User: The target is a DUF86 domain-containing protein from Alphaproteobacteria.

Target sequence: MPPSMEDRPLDILRSTSRVLSLVERRSFDEFSQDEVRGMAAERYLERVCEAARKLPDELKQEATDIDWRKMTDFANRLRHAYHAIDVEIVWDIIHHHVPPLRSFAERRIGAANS

Starting minibinder: MNFKLTEKDKKVLRKFFRDPDANDEIRKEALNIIATVSKDGSEEDFQELKKLFEEFPDASDFVKDIMEAVAAAR

Folding the sequences together gives this model.
């Protein structure tokens, strides 16, 4: 059963929180040496990107602090990759583009509960 | 080679396998245990981790993705 419109911010909040926990309190060097965390992060980021893609356009327009083009470009790289994505790219997405997405989801969930 | 999964470690792992979102500190601790098994654990430690995970066939996709990464890293 496909997720409803009401589930999209919750799905994003959950998925972004999960992927952020994979890099928490680690340096880039520590992350790049941890094959398990790297592989899990790359795999799970595909789920994050898919959840973001499914947001209605009007919600995306409200989130001016999110680089939607960067997220779309990264999602395309994940779908078409013949090999593992460069760990520097994965690190950059998680640290610079995932946190604003999580914050957006938190705001939407908070507004809905008011 | 002195790393060994303790009973305390297994309690943390069971909570994580049951619900990775229930407690932030449990999630962080479980991820550290799993990474340590992958890097420094013996084959026996890996088999114990795998056996423990088998108790949770309904584990979330997040947990399943992590355990697949552990298997692939070996």
């Amino acid at each position: 059963m496909p997720p409803s419109m009401e589930d999209r911010p919750l799905d994003i909040l959950r998925s972004t929180s999960r992927v952020l926990s994979l890099v928490e309190r680690r340096s880039f060097d520590e992350f790049s040496q941890d094959e398990v965390r790297g592989m899990a992060a790359e795999r799970y980021l595909e789920r994050v990107c898919e959840a973001a893609r499914k947001l209605p356009d009007e919600l995306k327009q409200e989130a001016t602090d999110i680089d939607w083009r960067k997220m779309t470009d990264f999602a395309n790289r994940l779908r078409h990759a013949y090999h593992a994505i460069d760990v520097e790219i994965v690190w950059d997405i998680i640290h610079h583009h995932v946190p604003p997405l999580r914050s957006f989801a938190e705001r939407r969930i908070g507004a809905a509960n008011s | 080679m002195n790393f060994k999964l303790t009973e305390k470690d297994k309690k943390v792992l069971r909570k994580f396998f049951r619900d990775p979102d229930a407690n932030d500190e449990i999630r962080k601790e479980a991820l550290n245990i799993i990474a340590t098994v992958s890097k420094d654990g013996s084959e026996e430690d890996f088999q114990e981790l795998k056996k423990l995970f088998e108790e949770f066939p309904d584990a979330s996709d997040f947990v399943k993705d992590i355990m697949e990464a552990v298997a692939a890293a070996r």

Advisor: Every structure and binding effect here is predicted by computation, not measured.

User: Binder L31 grazes target L22 and R37, A69 packs against target M39, and A73 brushes target E35. Is the interaction likely to be reinforced by L31Y/A69V/A73R?

Advisor: No, likely undermined. The variant has no reliable docking position. All three side chains grow, so crowding is possible.

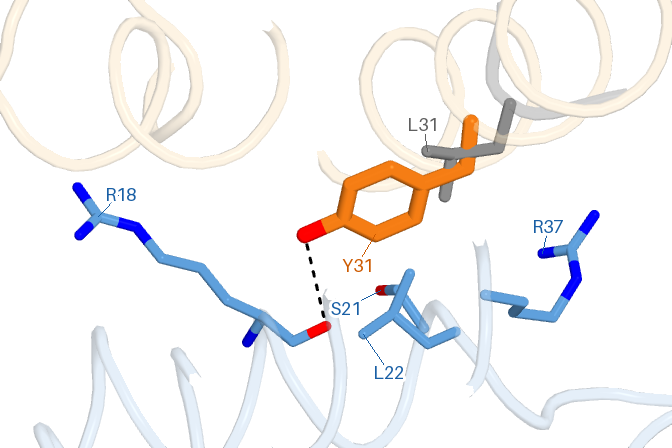
L31Y (old side chain gray, new orange) beside target R18, S21, L22 and R37 (blue). Each close-up shows one of several predicted models, with close polar atoms joined by dashes; a bond that most other predictions lack is treated as absent in the text.

User: Binder R27 hydrogen-bonds to target S21. Does R27K/L31I, which also changes that lightly touching leucine, bind more tightly?

Advisor: No, less tightly by prediction, and its placement is uncertain. Lysine's reach or isoleucine's branching might fit poorly.

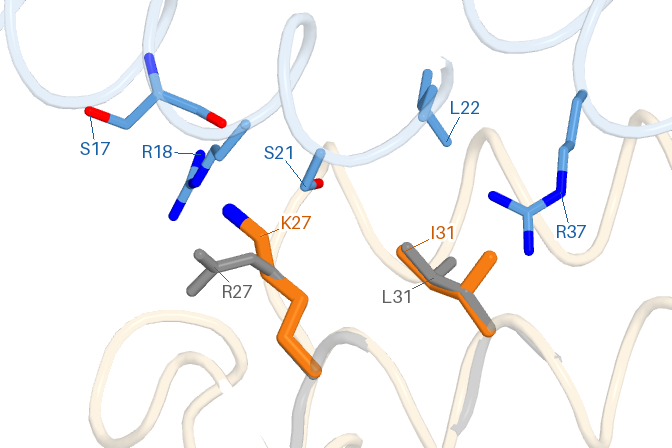
R27K/L31I near target R18, S21, L22 and R37.

User: Besides L31's light contacts, A35 grazes target D34, and D65 forms a salt bridge with target R43. Is the binder improved by L31M/A35N/D65E?

Advisor: It appears not; predicted binding worsens. No dependable complex emerges to show which mutation matters.

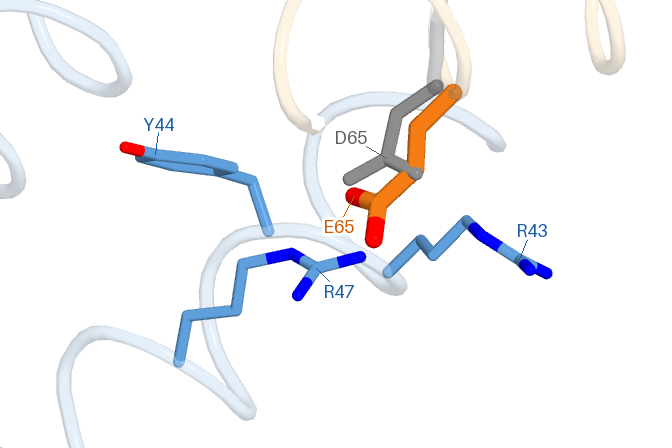
D65E near target R43, Y44 and R47.

User: Neither P20 nor E68 steadily touches the target. Does P20K/E68I attach better?

Advisor: No, it is expected to attach less well, with no settled position. The contacts don't explain this.

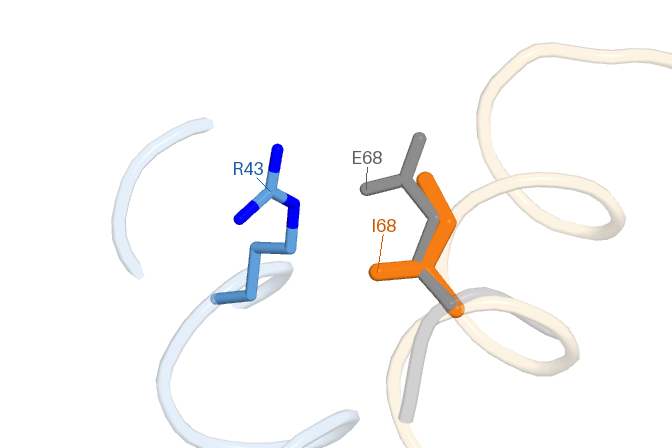
E68I near target R43.

User: F62 rests against target Y44, and A69 against target M39. Does F62Y/A69S reinforce the interaction?

Advisor: No, it likely undermines it, leaving the docking unresolved. Both mutations add hydroxyls, which may be costly to bury.

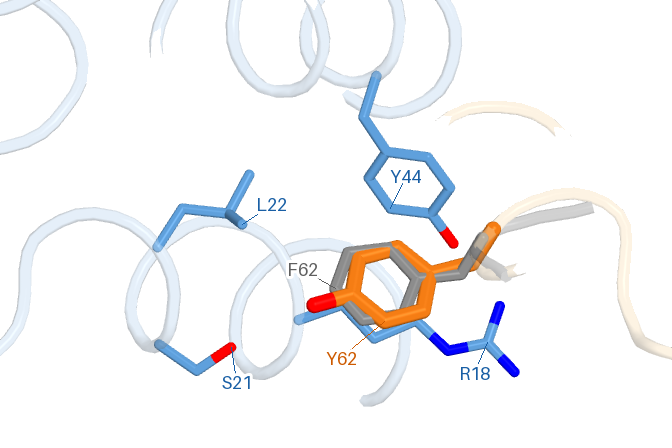
F62Y near target R18, L22 and Y44.

User: D21 pairs with target R18, while S60 has no lasting contact. Does D21A/S60K bind more tightly?

Advisor: No, modelled binding is weaker and the placement doubtful. Removing an acid and adding a base probably suits this arginine-rich surface poorly.

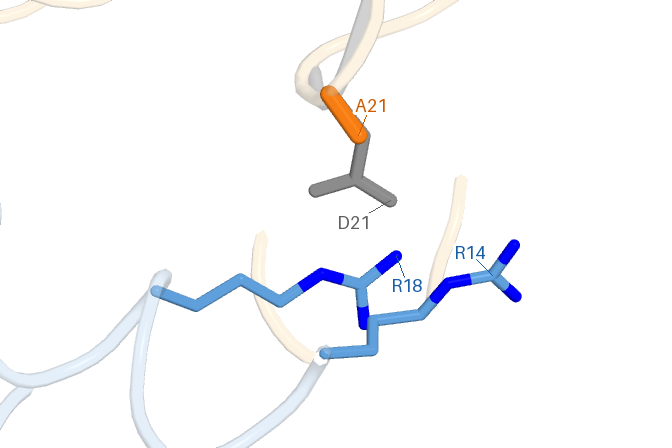
D21A near target R14 and R18.

User: N32 hydrogen-bonds to target R37, and E68 has no steady partner. Is N32L/E68L an improvement?

Advisor: It appears not; computed binding worsens, without a clear binding mode. Leucine cannot keep that hydrogen bond, which may contribute.

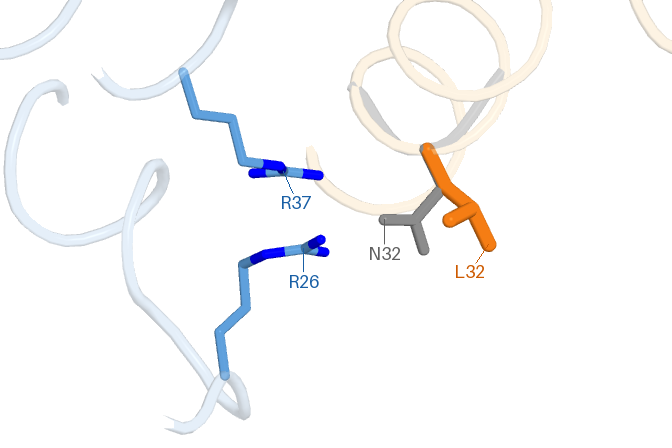
N32L near target R26 and R37.

User: D21 and D65 pair with target R18 and R43, and L31 makes light contact. Does D21N/L31T/D65S attach better?

Advisor: No, less well in the prediction, which cannot place it reliably. Losing two negative charges is a plausible cause. The starting sequence remains the working design.

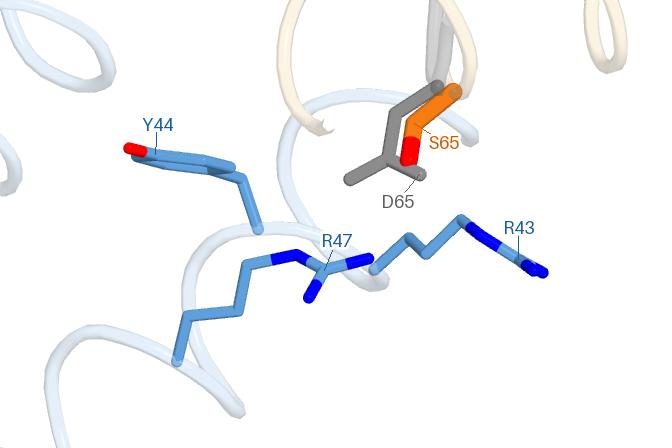
D65S near target R43, Y44 and R47.

User: N32, A35 and D65 meet target R37, D34 and R43, respectively. Is the interaction reinforced by N32D/A35S/D65E?

Advisor: Yes, likely reinforced, and this becomes the working design. D32 forms salt bridges with target R26 and R37, S35 hydrogen-bonds to target D34, and E65 still pairs with R43. The new polar links probably help, though no mutation is tested alone.

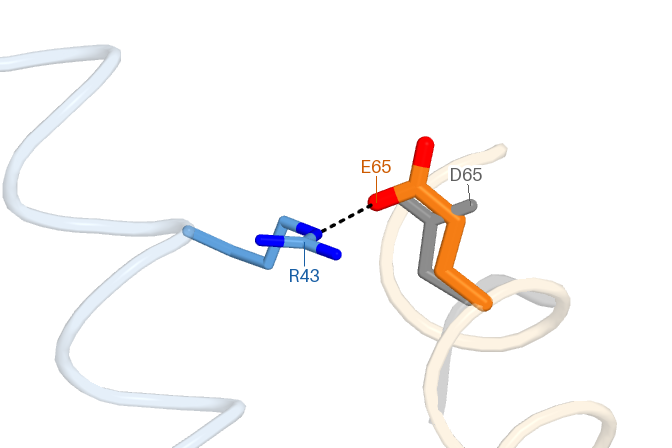
D65E beside target R43.

User: S38 skims target V36, and E65 holds that R43 bridge. Does S38D/E65I bind more tightly than the working design?

Advisor: No, far less tightly by prediction, with no trustworthy docking. It puts a charge by a nonpolar valine and removes one by an arginine; either could hurt.

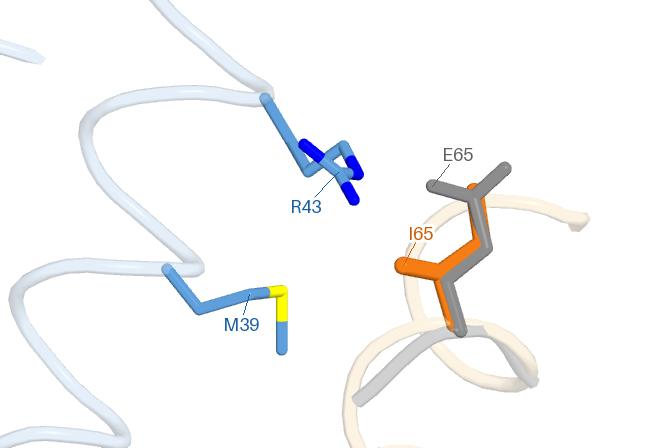
E65I near target M39 and R43.

User: L31 now brushes target L22, V36, R37 and A40, and S35 bonds to target D34. Does L31Q/S35N improve the binder?

Advisor: It appears not; predicted binding worsens sharply and the complex is ill-defined. Glutamine may dislike the mostly nonpolar patch, and asparagine may be too long for serine's bond.

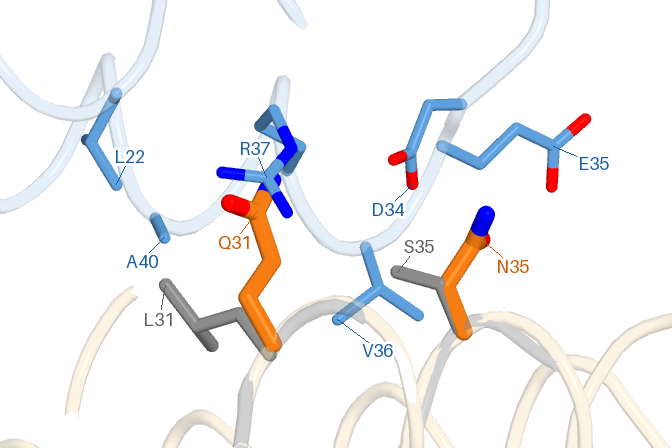
L31Q/S35N near target L22, D34, V36, R37 and A40.

User: D21 pairs with target R18 and R47 and hydrogen-bonds to Y44, while D24 grazes R18. Does D21T/D24E attach better?

Advisor: No, it is expected to attach much less well, finding no stable placement. Threonine cannot form salt bridges, and every replacement of D21 has accompanied a decline.

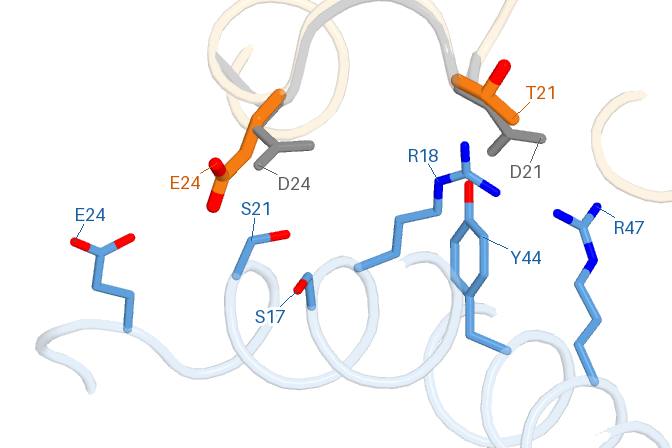
D21T/D24E near target R18, Y44 and R47.

User: S35 bonds to target D34, and F62 lies against target A40, R43 and Y44. Does S35A/F62Y reinforce the interaction?

Advisor: No, it likely undermines it badly, and the docking is uncertain. A bonding hydroxyl disappears while another appears at a packing site; both are suspects.

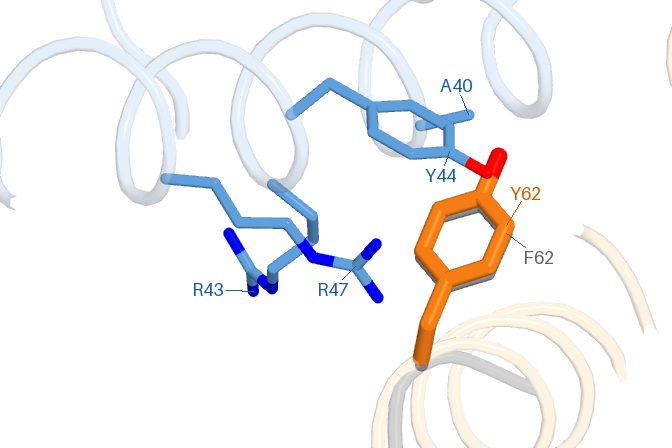
F62Y near target A40, R43, Y44 and R47.

User: I34 packs against target V36, and A69 now only skims target M39. Does I34L/A69I bind more tightly?

Advisor: Yes, far more tightly by prediction, making it the working design. I69 packs against target E35, V36 and M39, E65 also reaches M39, and L34 merely grazes V36. Isoleucine plausibly fills space that alanine left empty, though L34 may contribute.

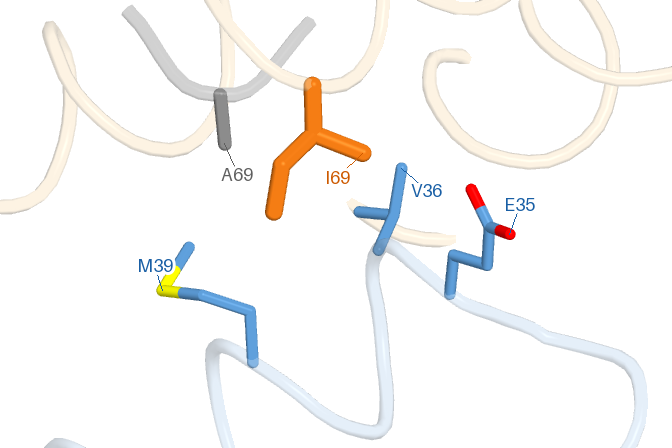
A69I beside target E35, V36 and M39.

User: L34 grazes target V36, S35 bonds to target D34, and E65 contacts target M39 and R43. Is the binder improved by L34I/S35A/E65D?

Advisor: It appears not; computed binding worsens greatly. D65 pairs with target R43 and R47 and bonds to Y44, and R27 bonds to target S21. However, I34 loses steady contact and A35 cannot bond to D34, losses that may outweigh those gains.

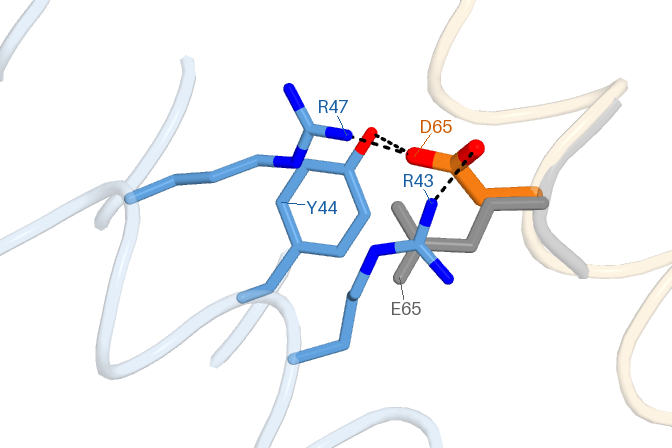
E65D near target R43, Y44 and R47.

User: R27 lies against target Y44 and the like-charged R18, F62 against A40, R43 and Y44, and E65 against M39 and R43. Does R27E/F62Y/E65F attach better?

Advisor: No, much less well as modelled. E27 bonds to target Y44, while D21 loses its Y44 bond and pairs with R43. Y62 shifts from Y44 toward M39, and F65 packs only against M39. The altered aromatic packing may be responsible.

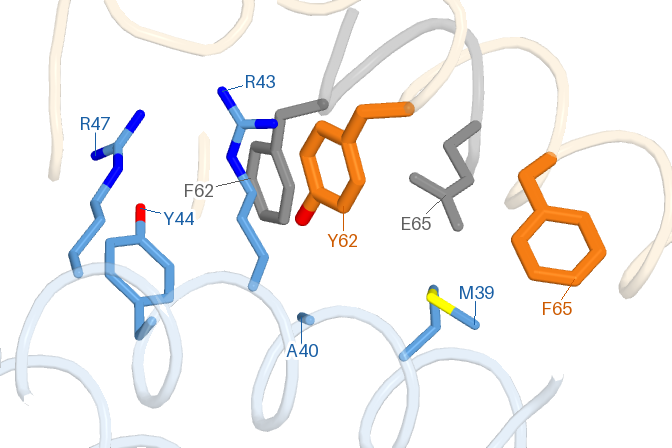
F62Y/E65F near target M39, A40, R43 and Y44.

User: With R27 again beside target R18 and Y44, and E65 bridging to target R43, is the interaction reinforced by R27I/E65D?

Advisor: Yes, likely reinforced, so both join the working design. I27 packs against R18 and Y44, probably relieving charge repulsion. D65 keeps only the M39 contact, which I66 loses. D21 trades its Y44 bond for a bridge to R43, and P20's backbone bonds to Y44. E65D also featured in a decline, so its share is unclear.

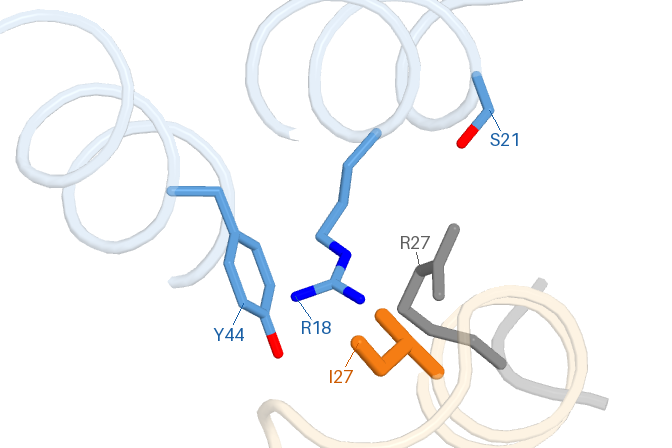
R27I beside target R18, S21 and Y44.

User: A22 brushes target R18, and F62 nestles against target M39, A40, R43 and Y44. Does A22W/F62W bind more tightly?

Advisor: No, less tightly by prediction. W22 still only brushes R18, W62 gives up M39 as I66 regains it, and D21 loses its R43 bridge. The larger ring may disturb the fit.

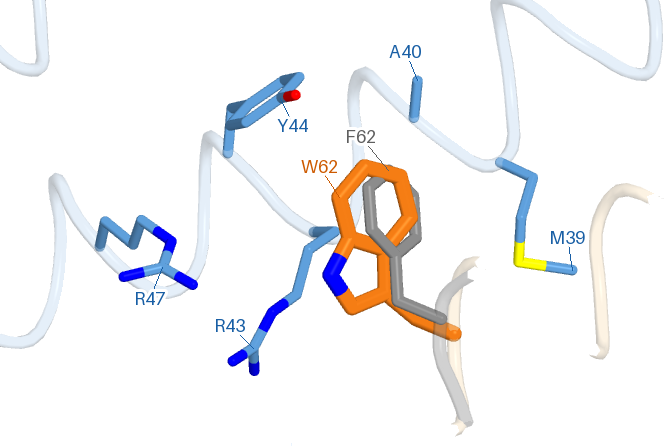
F62W near target M39, A40, R43 and Y44.

User: N23 grazes target R18, L34 grazes target V36, and S35 bonds to target D34. Does N23Q/L34Y/S35V improve the binder?

Advisor: It appears not; predicted binding worsens markedly. Y34 packs against V36, but Q23 only skims target R47, and V35 only R37. The binder's P20–Y44, I27–R18 and K28–E24 links to the target also vanish. Losing serine's hydrogen bond may again matter.

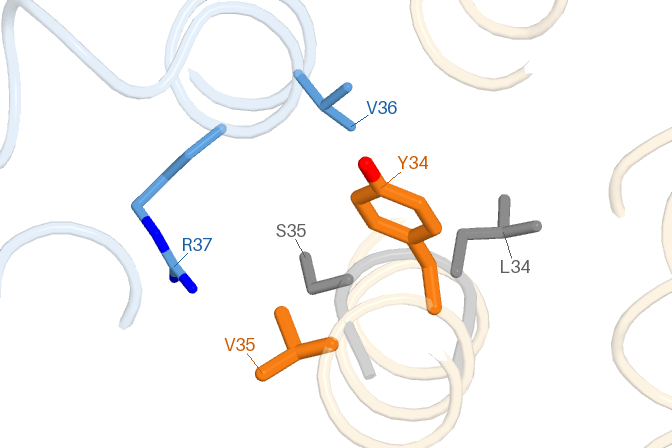
L34Y/S35V near target V36 and R37.

User: Which design is best overall?

Advisor: The start plus R27I/N32D/I34L/A35S/A69I, with position 65 back at aspartate. Its interface is confidently modelled, and its predicted binding far exceeds the start's.

Final sequence: MNFKLTEKDKKVLRKFFRDPDANDEIIKEALDILSTVSKDGSEEDFQELKKLFEEFPDASDFVKDIMEIVAAAR

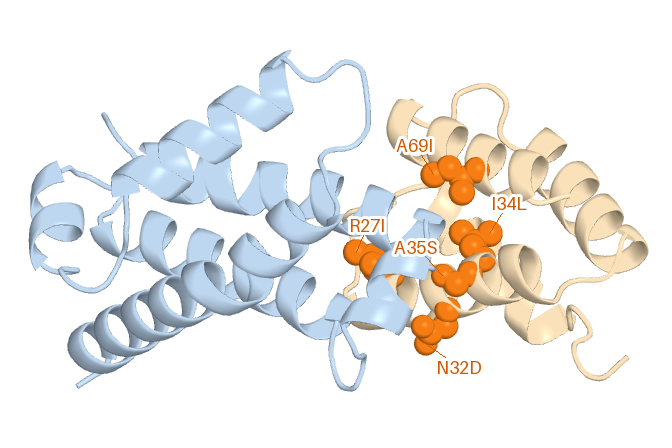
The final complex, with the target pale blue, the binder pale orange and side chains differing from the start as orange spheres.

User: What does this target want from a binder?

Advisor: The predictions favor acids facing its arginines: loop residue D21 for target R18, R43 and R47, and, on the binder's second helix, D24 for R18 and D32 for R26 and R37. That helix also supplies K28 for target E24 and S35's small hydroxyl for target D34.

They also favor well-fitted nonpolar side chains: I27 against target R18 and Y44, L31 against A40, and, on the fourth helix, F62 against M39, A40, R43 and Y44, and I69 against E35, V36 and M39. Position 65 is acidic in every improved variant.

They argue against neutralizing D21, replacing L31 or S35, enlarging F62, and probably placing a positive charge beside target R18. Since mutations always came in groups, these individual preferences remain inferences.